# Shaping a minibinder against a stress-response A/B barrel protein

The target was a stress-response A/B barrel domain-containing protein from Verrucomicrobiota. Its binding site spanned helices, strands and neighboring loops, and presented a mixture of aromatic, aliphatic and charged side chains to a 92-residue minibinder. All structures and binding effects described here were computed, and none was measured.

Target sequence: MVHHICQLQTYDRVNPEAIETIMVETRIRLLKIPEVSNLRVGKRIDKVHNPFTLFFSYDVDNMEKLRQVHDSAVYIQFQRQIIEPNVSWVDARNYEMEPGKDVAYS

Starting binder sequence: SMARYSDEEVRRAAAEALEEARRRYGGSSGSLRDVSLSDVRVNLRGALEKYPDDLRAAMRRLGDYYAPYIADEEEADAFVERVVEIARDLQQ

The two are predicted to dock like this:
């Protein structure tokens, strides 16, 4: 399983209300993509040594599924309509996960 | 100066740069096949807007960011220079 994290720097013209709109639209659009699981969307608390205004992250089964997400019409429209007008820089990272090990024993 | 680069020009330049880099440097030794074209488009436009009067600085930012995705250091340096060449074509 792969965890995909995108940290996003917005343009200076993007105000707090627009940031909230980006977060809402990210949830609405990315949750429609069947390969996407465990979506997280968060906004920066403070900018000390952190240029990234917000992030989103999600899980996919493997790197081939991640490429299918990025090639999907839903994702492409999300990028064109929400990300490109507002985001000046994206830092994307991929992590291999073992979700069965990230659980509490009872 | 904001009209200097249309969305279509940025999209085409990002696609050309990434496709060329994958052909030349993204074989078994590189991670370029995992780079999102959508992210390259965002970063190209962001670099161009950060340095609206200094195209070389904009392209150095973009090239330096993606160079580590290329395993061979000499090929990574060549990629940065190629990104600068592509940007010159945007200026006409």
């Amino acid at each position: 399983m792969v965890h995909h994290i995108c940290q996003l720097q917005t343009y200076d013209r993007v105000n707090p209300e627009a940031i909230e709109t980006i977060m809402v639209e990210t949830r609405i659009r990315l949750l429609k993509i069947p390969e996407v699981s465990n979506l997280r969307v968060g906004k920066r608390i403070d900018k000390v040594h952190n240029p990234f205004t917000l992030f989103f992250s999600y899980d996919v089964d493997n790197m081939e599924k991640l490429r299918q997400v990025h090639d999907s019409a839903v994702y492409i429209q999300f990028q064109r309509q929400i990300i490109e007008p507002n985001v000046s820089w994206v830092d994307a990272r991929n992590y291999e996960m073992e979700p069965g090990k990230d659980v509490a024993y009872s | 100066s904001m009209a200097r680069y249309s969305d279509e020009e940025v999209r085409r330049a990002a696609a050309e740069a990434l496709e060329e880099a994958r052909r030349r440097y993204g074989g078994s030794s590189g991670s370029l096949r995992d780079v999102s074209l959508s992210d390259v488009r965002v970063n190209l436009r962001g670099a161009l807007e950060k340095y609206p009067d200094d195209l070389r600085a904009a392209m150095r930012r973009l090239g330096d960011y993606y160079a580590p995705y290329i395993a061979d250091e000499e090929e990574a340096d060549a990629f940065v220079e190629r990104v600068v060449e592509i940007a010159r074509d945007l200026q006409q």

The starting binder met the target mainly through helix 2, while its helix 3 laid Arg61 and Tyr65 against target Trp89. Each variant was made from the template, meaning the best design up to that point, and was compared with it.

## Helix 2 and the target's strand

The first change, G46Y, fell in binder helix 2, where Gly46 only grazed target Tyr11 and Ser88. It raised the predicted affinity, and the variant became the template. The new tyrosine rested against target Ser88 and Trp89, probably covering surface that glycine had left open. Nearby, binder Arg41 gained a salt bridge to target Glu84, and binder Arg45 a hydrogen bond to target Tyr11, so part of the benefit may have come from a resettling of the helix.

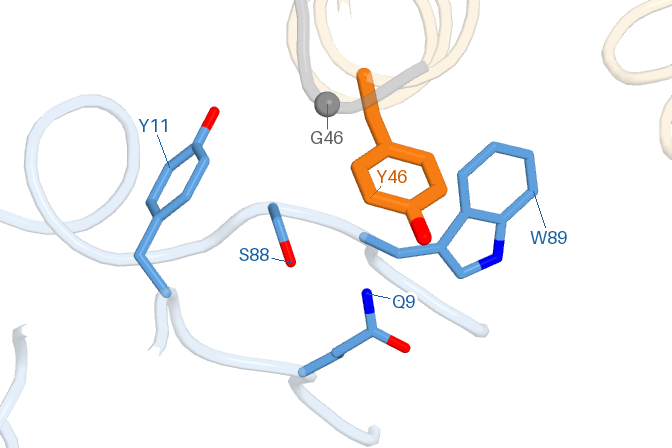
G46Y, with the old residue in gray, the new side chain in orange, and target Gln9, Tyr11, Ser88 and Trp89 in blue. These views use one predicted model apiece and draw its polar contacts as dashes; a bond that most other predictions lack is treated as absent in the text.

Y46L exchanged that ring, which lay on target Ser88 and Trp89, for a branched aliphatic side chain. The computed effect on binding was strongly unfavorable, and tyrosine stayed. Leucine reached the same two residues, although binder Val42 lost its contact with target Ser88. A flat ring may have fitted this surface better than a branched group, even with the same partners.

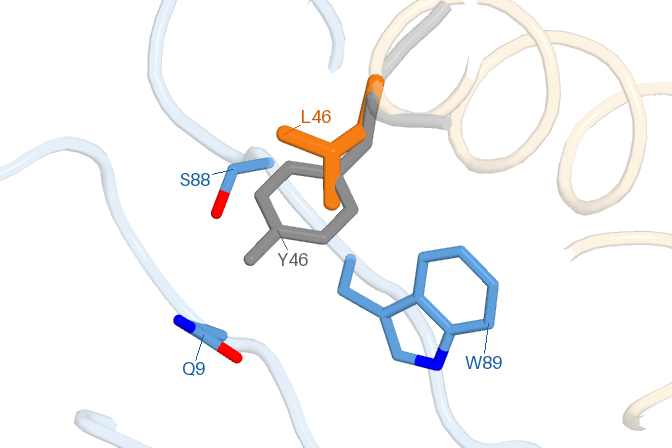
Y46L beside target Gln9, Ser88 and Trp89.

R45A shortened a helix 2 arginine that leaned on target Glu84 and hydrogen-bonded to target Tyr11 and the backbone of Glu84 and Val87. The prediction was that binding would be compromised, so the change was dropped. Alanine made no lasting contact with the target, and binder Val42 parted from target Trp89. A methyl group was presumably too short to replace any of the arginine's polar links.

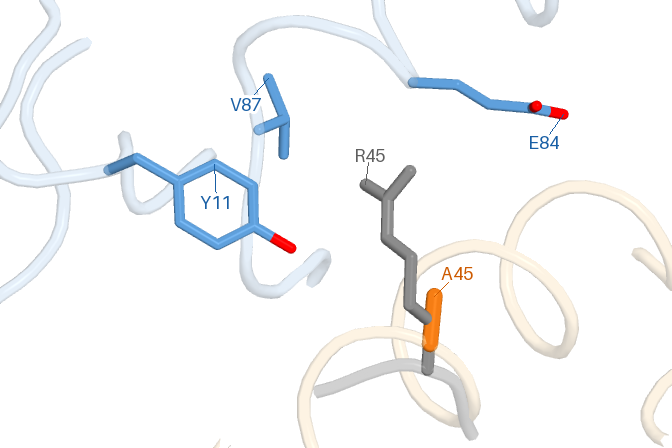
R45A with target Tyr11, Glu84 and Val87.

D34N+D39P+N43K altered helix 2 and the loop before it. Binder Asp34 had touched target Met63, and binder Asp39 target Val90, while binder Asn43 lay against target Trp89 and hydrogen-bonded to the Val90 backbone. The variant was a far weaker predicted binder than the template and could not be placed reliably on the target. Proline may have distorted the helix, or lysine may have broken the backbone hydrogen bond, but the effects could not be separated.

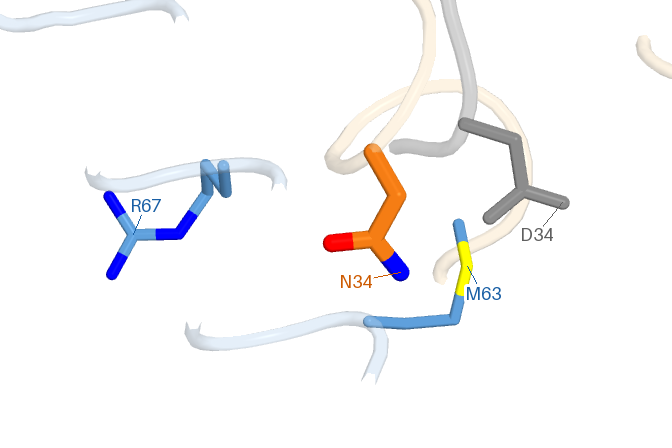
D34N near target Met63 and Arg67.

R45K kept the positive charge of the arginine that bonded to target Tyr11, Glu84 and Val87. It left predicted affinity about the same, and the template kept arginine. Lysine held the packing and backbone hydrogen bond at target Glu84 but gave up the other two bonds. Taken with the alanine result, this suggested that reaching Glu84 with a long, positive side chain mattered more than keeping every bond.

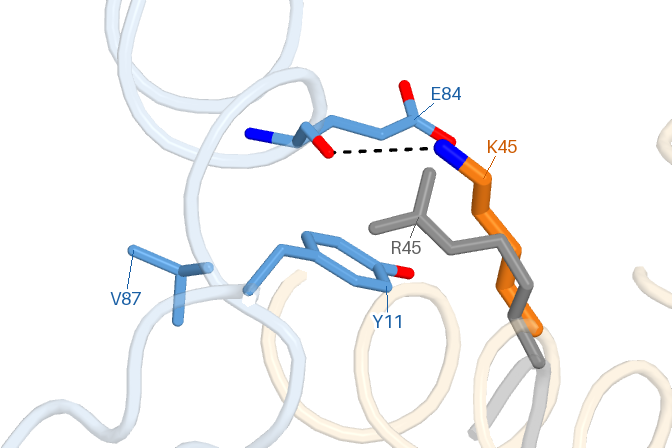
R45K alongside target Tyr11, Glu84 and Val87.

Y46V put a short, beta-branched residue in place of the tyrosine covering target Ser88 and Trp89. Its modelled effect on binding was severely unfavorable, and no dependable arrangement of the complex emerged. Valine lacks the ring's reach and is a modest helix former, either of which could have contributed.

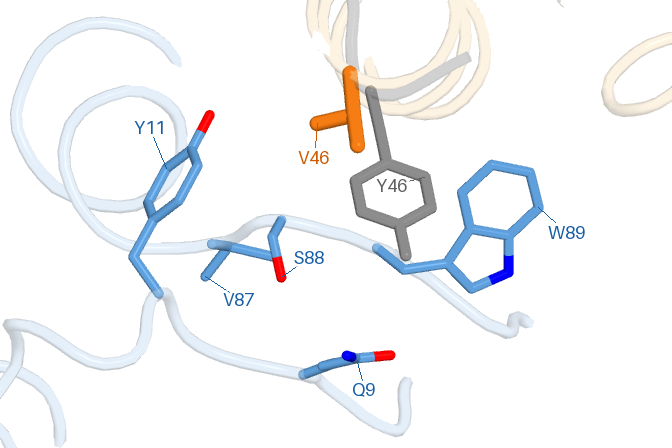
Y46V among target Gln9, Tyr11, Val87, Ser88 and Trp89.

## The binder's loop and the backbone of target Val90

R33P replaced a loop arginine that sat close to another positive residue, target Arg67. Binding was expected to be essentially untouched, and the change was not adopted. Proline only brushed Arg67, while binder Tyr69 gained a hydrogen bond to target Arg93. Removing the apparent repulsion brought no net benefit, perhaps because water already screened the two charges.

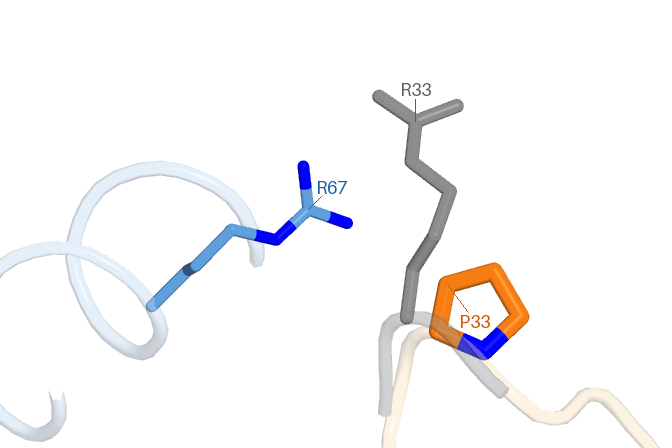
R33P opposite target Arg67.

N43H introduced an imidazole ring where binder Asn43 met target Trp89 and bonded to the backbone of target Val90. This variant was predicted to bind far more weakly than the template, and its position on the target was uncertain. As a single change, it showed that position 43 was sensitive in its own right. A strand backbone has little freedom to follow a new partner, and histidine probably could not reproduce the small amide's geometry.

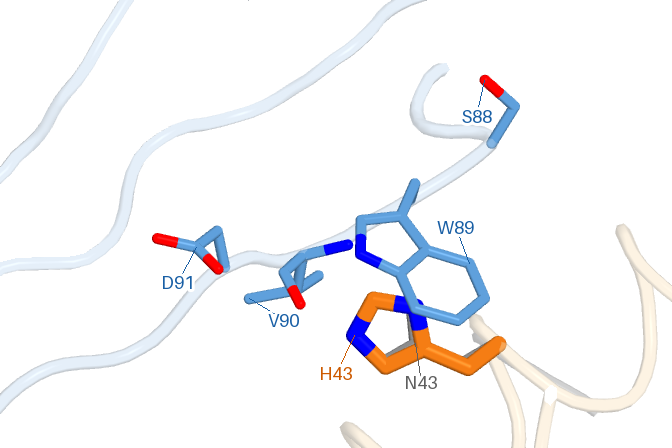
N43H laid onto the earlier design's pose, with target Ser88, Trp89, Val90 and Asp91.

N43S+Y46F+R61N changed three binder residues that touched target Trp89, two in helix 2 and one in helix 3. Asn43 also bonded to target Val90, and Tyr46 covered target Ser88. Together the changes sharply lowered predicted affinity and left no trustworthy model of the complex. Shortening two side chains around the tryptophan was a plausible cause, although the loss of the tyrosine hydroxyl could not be judged separately.

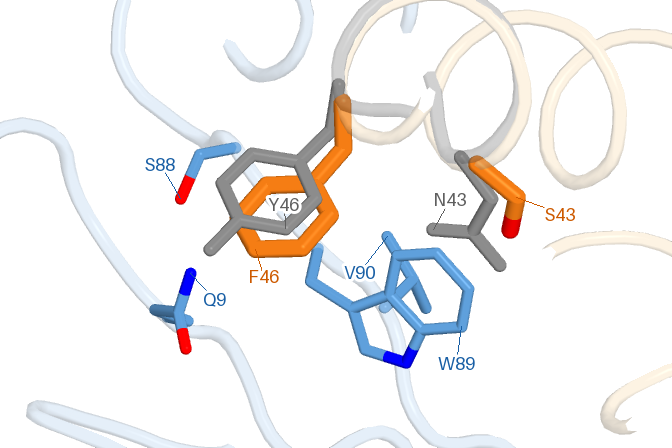
N43S+Y46F laid onto the earlier design's pose, with target Gln9, Ser88, Trp89 and Val90.

L32F enlarged a binder loop residue that had no persistent contact with the target. Its computed effect on binding was close to null, and leucine was retained. Phenylalanine found no partner either, which probably explained the indifference.

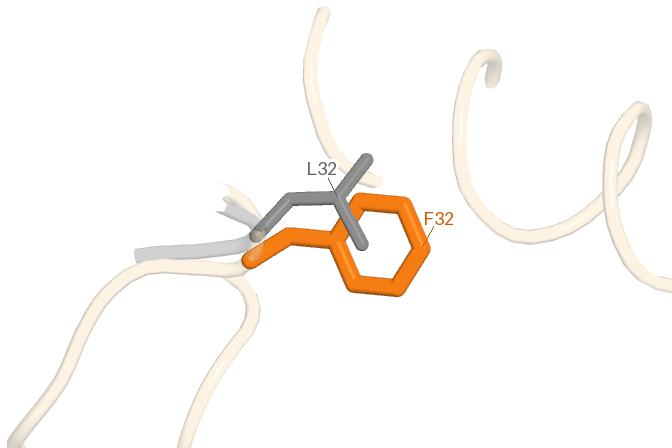
L32F, with no target residue near enough to be drawn.

## Helix 2 between target Tyr75 and Tyr11

D39H+R45K+E49L ran along helix 2. Binder Asp39 had rested on target Val90, binder Arg45 had bonded to target Tyr11, Glu84 and Val87, and binder Glu49 had touched and hydrogen-bonded to target Tyr11. Binding was predicted to improve, and this variant, still carrying Tyr46, became the template.

His39 kept the contact with target Val90 and added a hydrogen bond to target Tyr75. Lys45 formed a salt bridge with target Glu84, and Leu49 lay against target Tyr11. Binder Arg41 and Val42 also gained packing against Glu84. Because R45K alone had been neutral, the gain probably involved the histidine's new bond, the leucine's nonpolar surface, or cooperation among the changes.

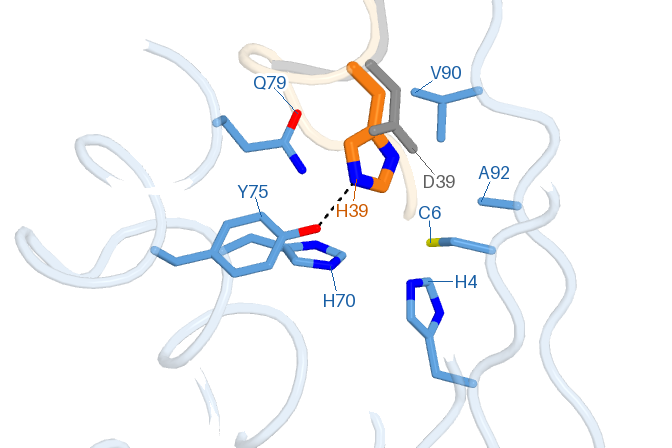
D39H among target residues including His70, Tyr75, Gln79 and Val90.

Y46G removed the binder's tyrosine side chain, which in this template touched target Tyr11 as well as Ser88 and Trp89. The variant was a stronger predicted binder than the template and replaced it. Glycine only skimmed Tyr11 and Ser88, but binder Val42 gained a contact with target Ile83. With Leu49 now on target Tyr11, the ring may have become an obstacle to close seating of the helix. Whatever the cause, the preference at position 46 had reversed once its neighbors changed.

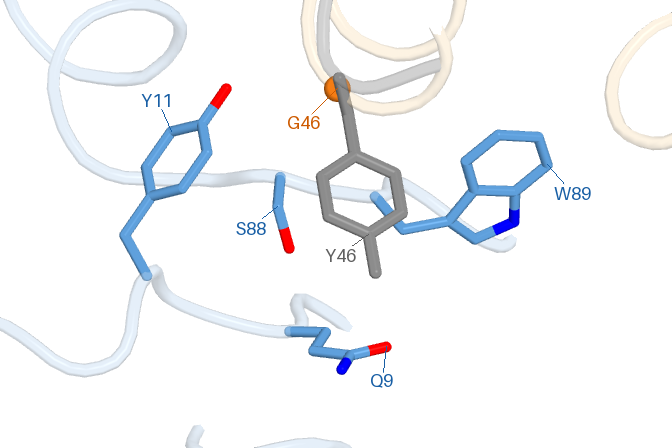
Y46G facing target Gln9, Tyr11, Ser88 and Trp89.

V42M lengthened the helix 2 residue that nestled among target Ile83, Glu84, Val87 and Val90. It greatly reduced modelled affinity, so valine stayed. Methionine still met the three hydrophobic residues but no longer Glu84, and binder His39 lost its packing against target Tyr75. The site seemed sized for a compact side chain, and a longer one may have pushed the helix outward.

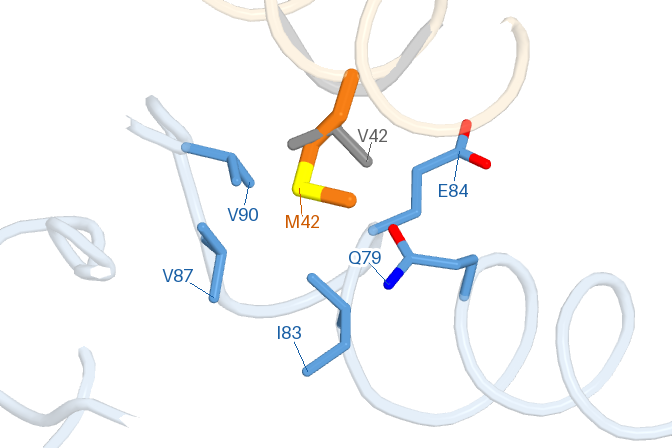
V42M surrounded by target Gln79, Ile83, Glu84, Val87 and Val90.

## The target's helices and the adjoining strand

R33Y placed an aromatic ring in the binder loop, where Arg33 now lay against target Arg67 despite their like charges. The predicted effect on binding was strongly unfavorable. Tyrosine scarcely reached Arg67, binder Arg41 lost its packing against target Arg80 and Glu84, and binder Arg11 engaged those residues instead. This hinted at a wider shift of the binder, although the contacts did not explain why tyrosine would cause one.

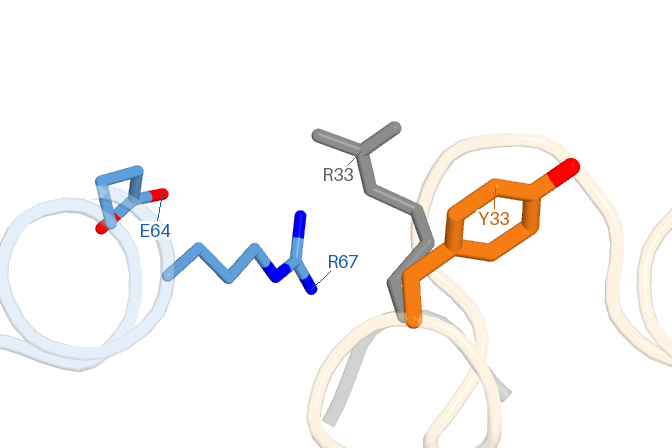
R33Y near target Glu64 and Arg67.

S38H+N43Y+K45N altered three helix 2 contacts: Ser38 with target Gln79, Asn43 with target Trp89 and the Val90 backbone, and the salt bridge from Lys45 to target Glu84. Binding was expected to be badly compromised, and no bound orientation could be assigned with confidence. A bulky ring at position 43 was a reasonable suspect after N43H, but crowding at position 38 or the lost charge at 45 could also have contributed.

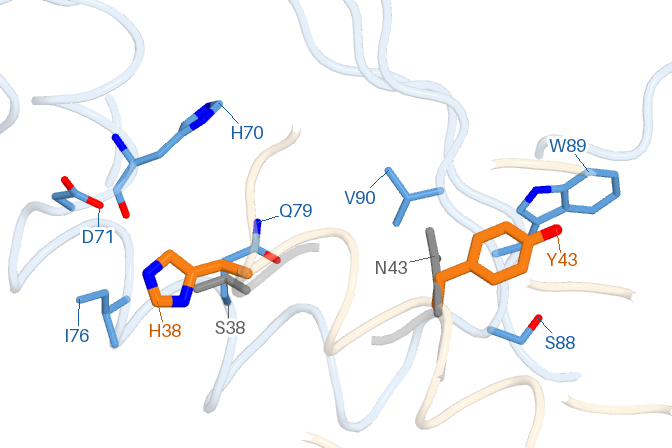
S38H+N43Y with target residues including His70, Gln79, Trp89 and Val90.

R41A+N43Q+L62A involved helices 2 and 3. Binder Arg41 had lain against target Arg80 and formed a salt bridge with target Glu84, binder Asn43 had held target Trp89 and Val90, and binder Leu62 had made marginal contact with Trp89. The variant was a much weaker predicted binder than the template. Glutamine preserved the asparagine's contacts and Ala62 still grazed the tryptophan, but Ala41 lost hold of the target and the salt bridge from binder Lys45 also disappeared. Losing both charge pairs with Glu84 was a likely cause, though poorer packing within the binder or strain at Gln43 remained possible.

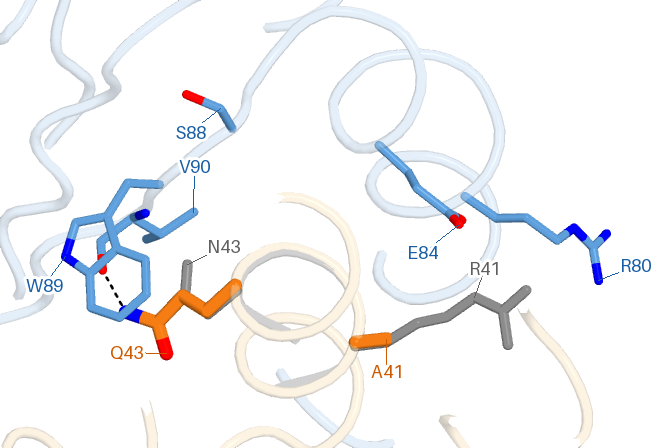
R41A+N43Q with target Arg80, Glu84, Ser88, Trp89 and Val90.

S36N+R41Q+G46S replaced the loop serine touching target His70, the arginine beside target Arg80 and Glu84, and the glycine near target Tyr11 and Ser88. The combination lowered computed affinity by a wide margin. Asn36 gained a hydrogen bond to target His70 and Ser46 one to the backbone of target Ser88, but Gln41 hardly reached Glu84. Packing was also lost between binder His39 and target Tyr75, and between binder Val42 and target Ile83 and Glu84. The new hydrogen bonds apparently could not repay the lost salt bridge and close fit.

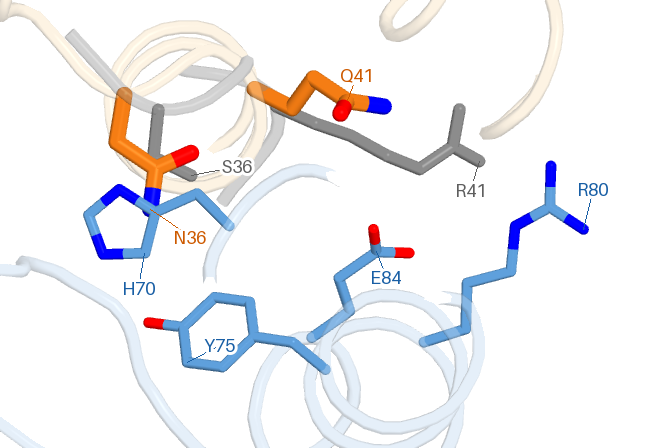
S36N+R41Q with target His70, Tyr75, Arg80 and Glu84.

R33Q substituted a neutral amide for the loop arginine lying against target Arg67. Its predicted effect on binding was roughly null, and the template was kept. Glutamine made only glancing contact with Arg67. As with proline, any relief of repulsion seemed to bring no net gain, which also suggested that tyrosine's penalty had come from something other than the lost charge.

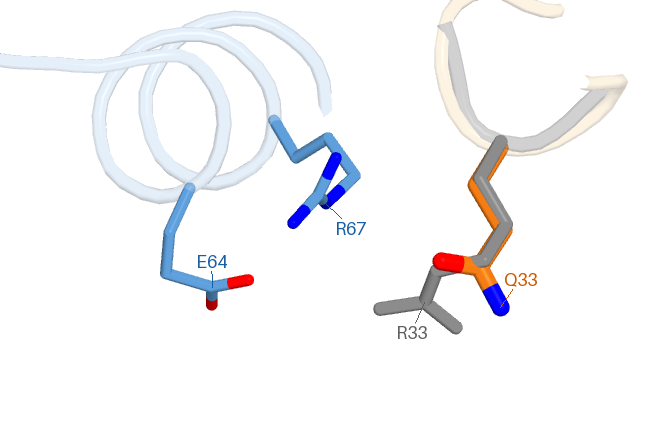
R33Q beside target Glu64 and Arg67.

## The interface as a whole

The best design carried D39H+R45K+E49L, with position 46 returned to its original glycine. It was predicted to bind far better than the starting design, and its interface was modelled with confidence.

Final binder sequence: SMARYSDEEVRRAAAEALEEARRRYGGSSGSLRDVSLSHVRVNLKGALLKYPDDLRAAMRRLGDYYAPYIADEEEADAFVERVVEIARDLQQ

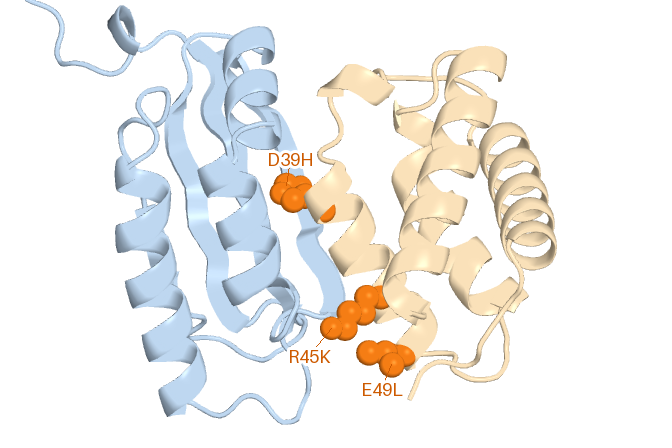
The final complex, with the target in pale blue, the binder in pale orange, and the side chains that differ from the start as orange spheres.

The predictions favored a binder whose helix 2 fitted closely between the target's helices and strand. At its center they favored a compact hydrophobic residue, Val42, against target Ile83, Val87 and Val90, and a small amide, Asn43, bonded to the Val90 backbone. Long, positive side chains at binder positions 41 and 45 paired with target Glu84. On either side, binder His39 met target Tyr75 and binder Leu49 met target Tyr11, although neither change was tested alone. From helix 3, Arg61 and Tyr65 covered target Trp89, and Tyr65 also hydrogen-bonded to target Asp91 and the Ala92 backbone.

The predictions disfavored methionine at binder position 42, histidine at 43, tyrosine at 33, and leucine or valine at 46, along with every combination that replaced Arg41 or Asn43. They offered no reward for simply removing the charge at position 33 or enlarging the residue at 32. At position 46 they favored tyrosine among the original neighbors and glycine among the final ones, so that residue was best chosen together with the rest of the helix.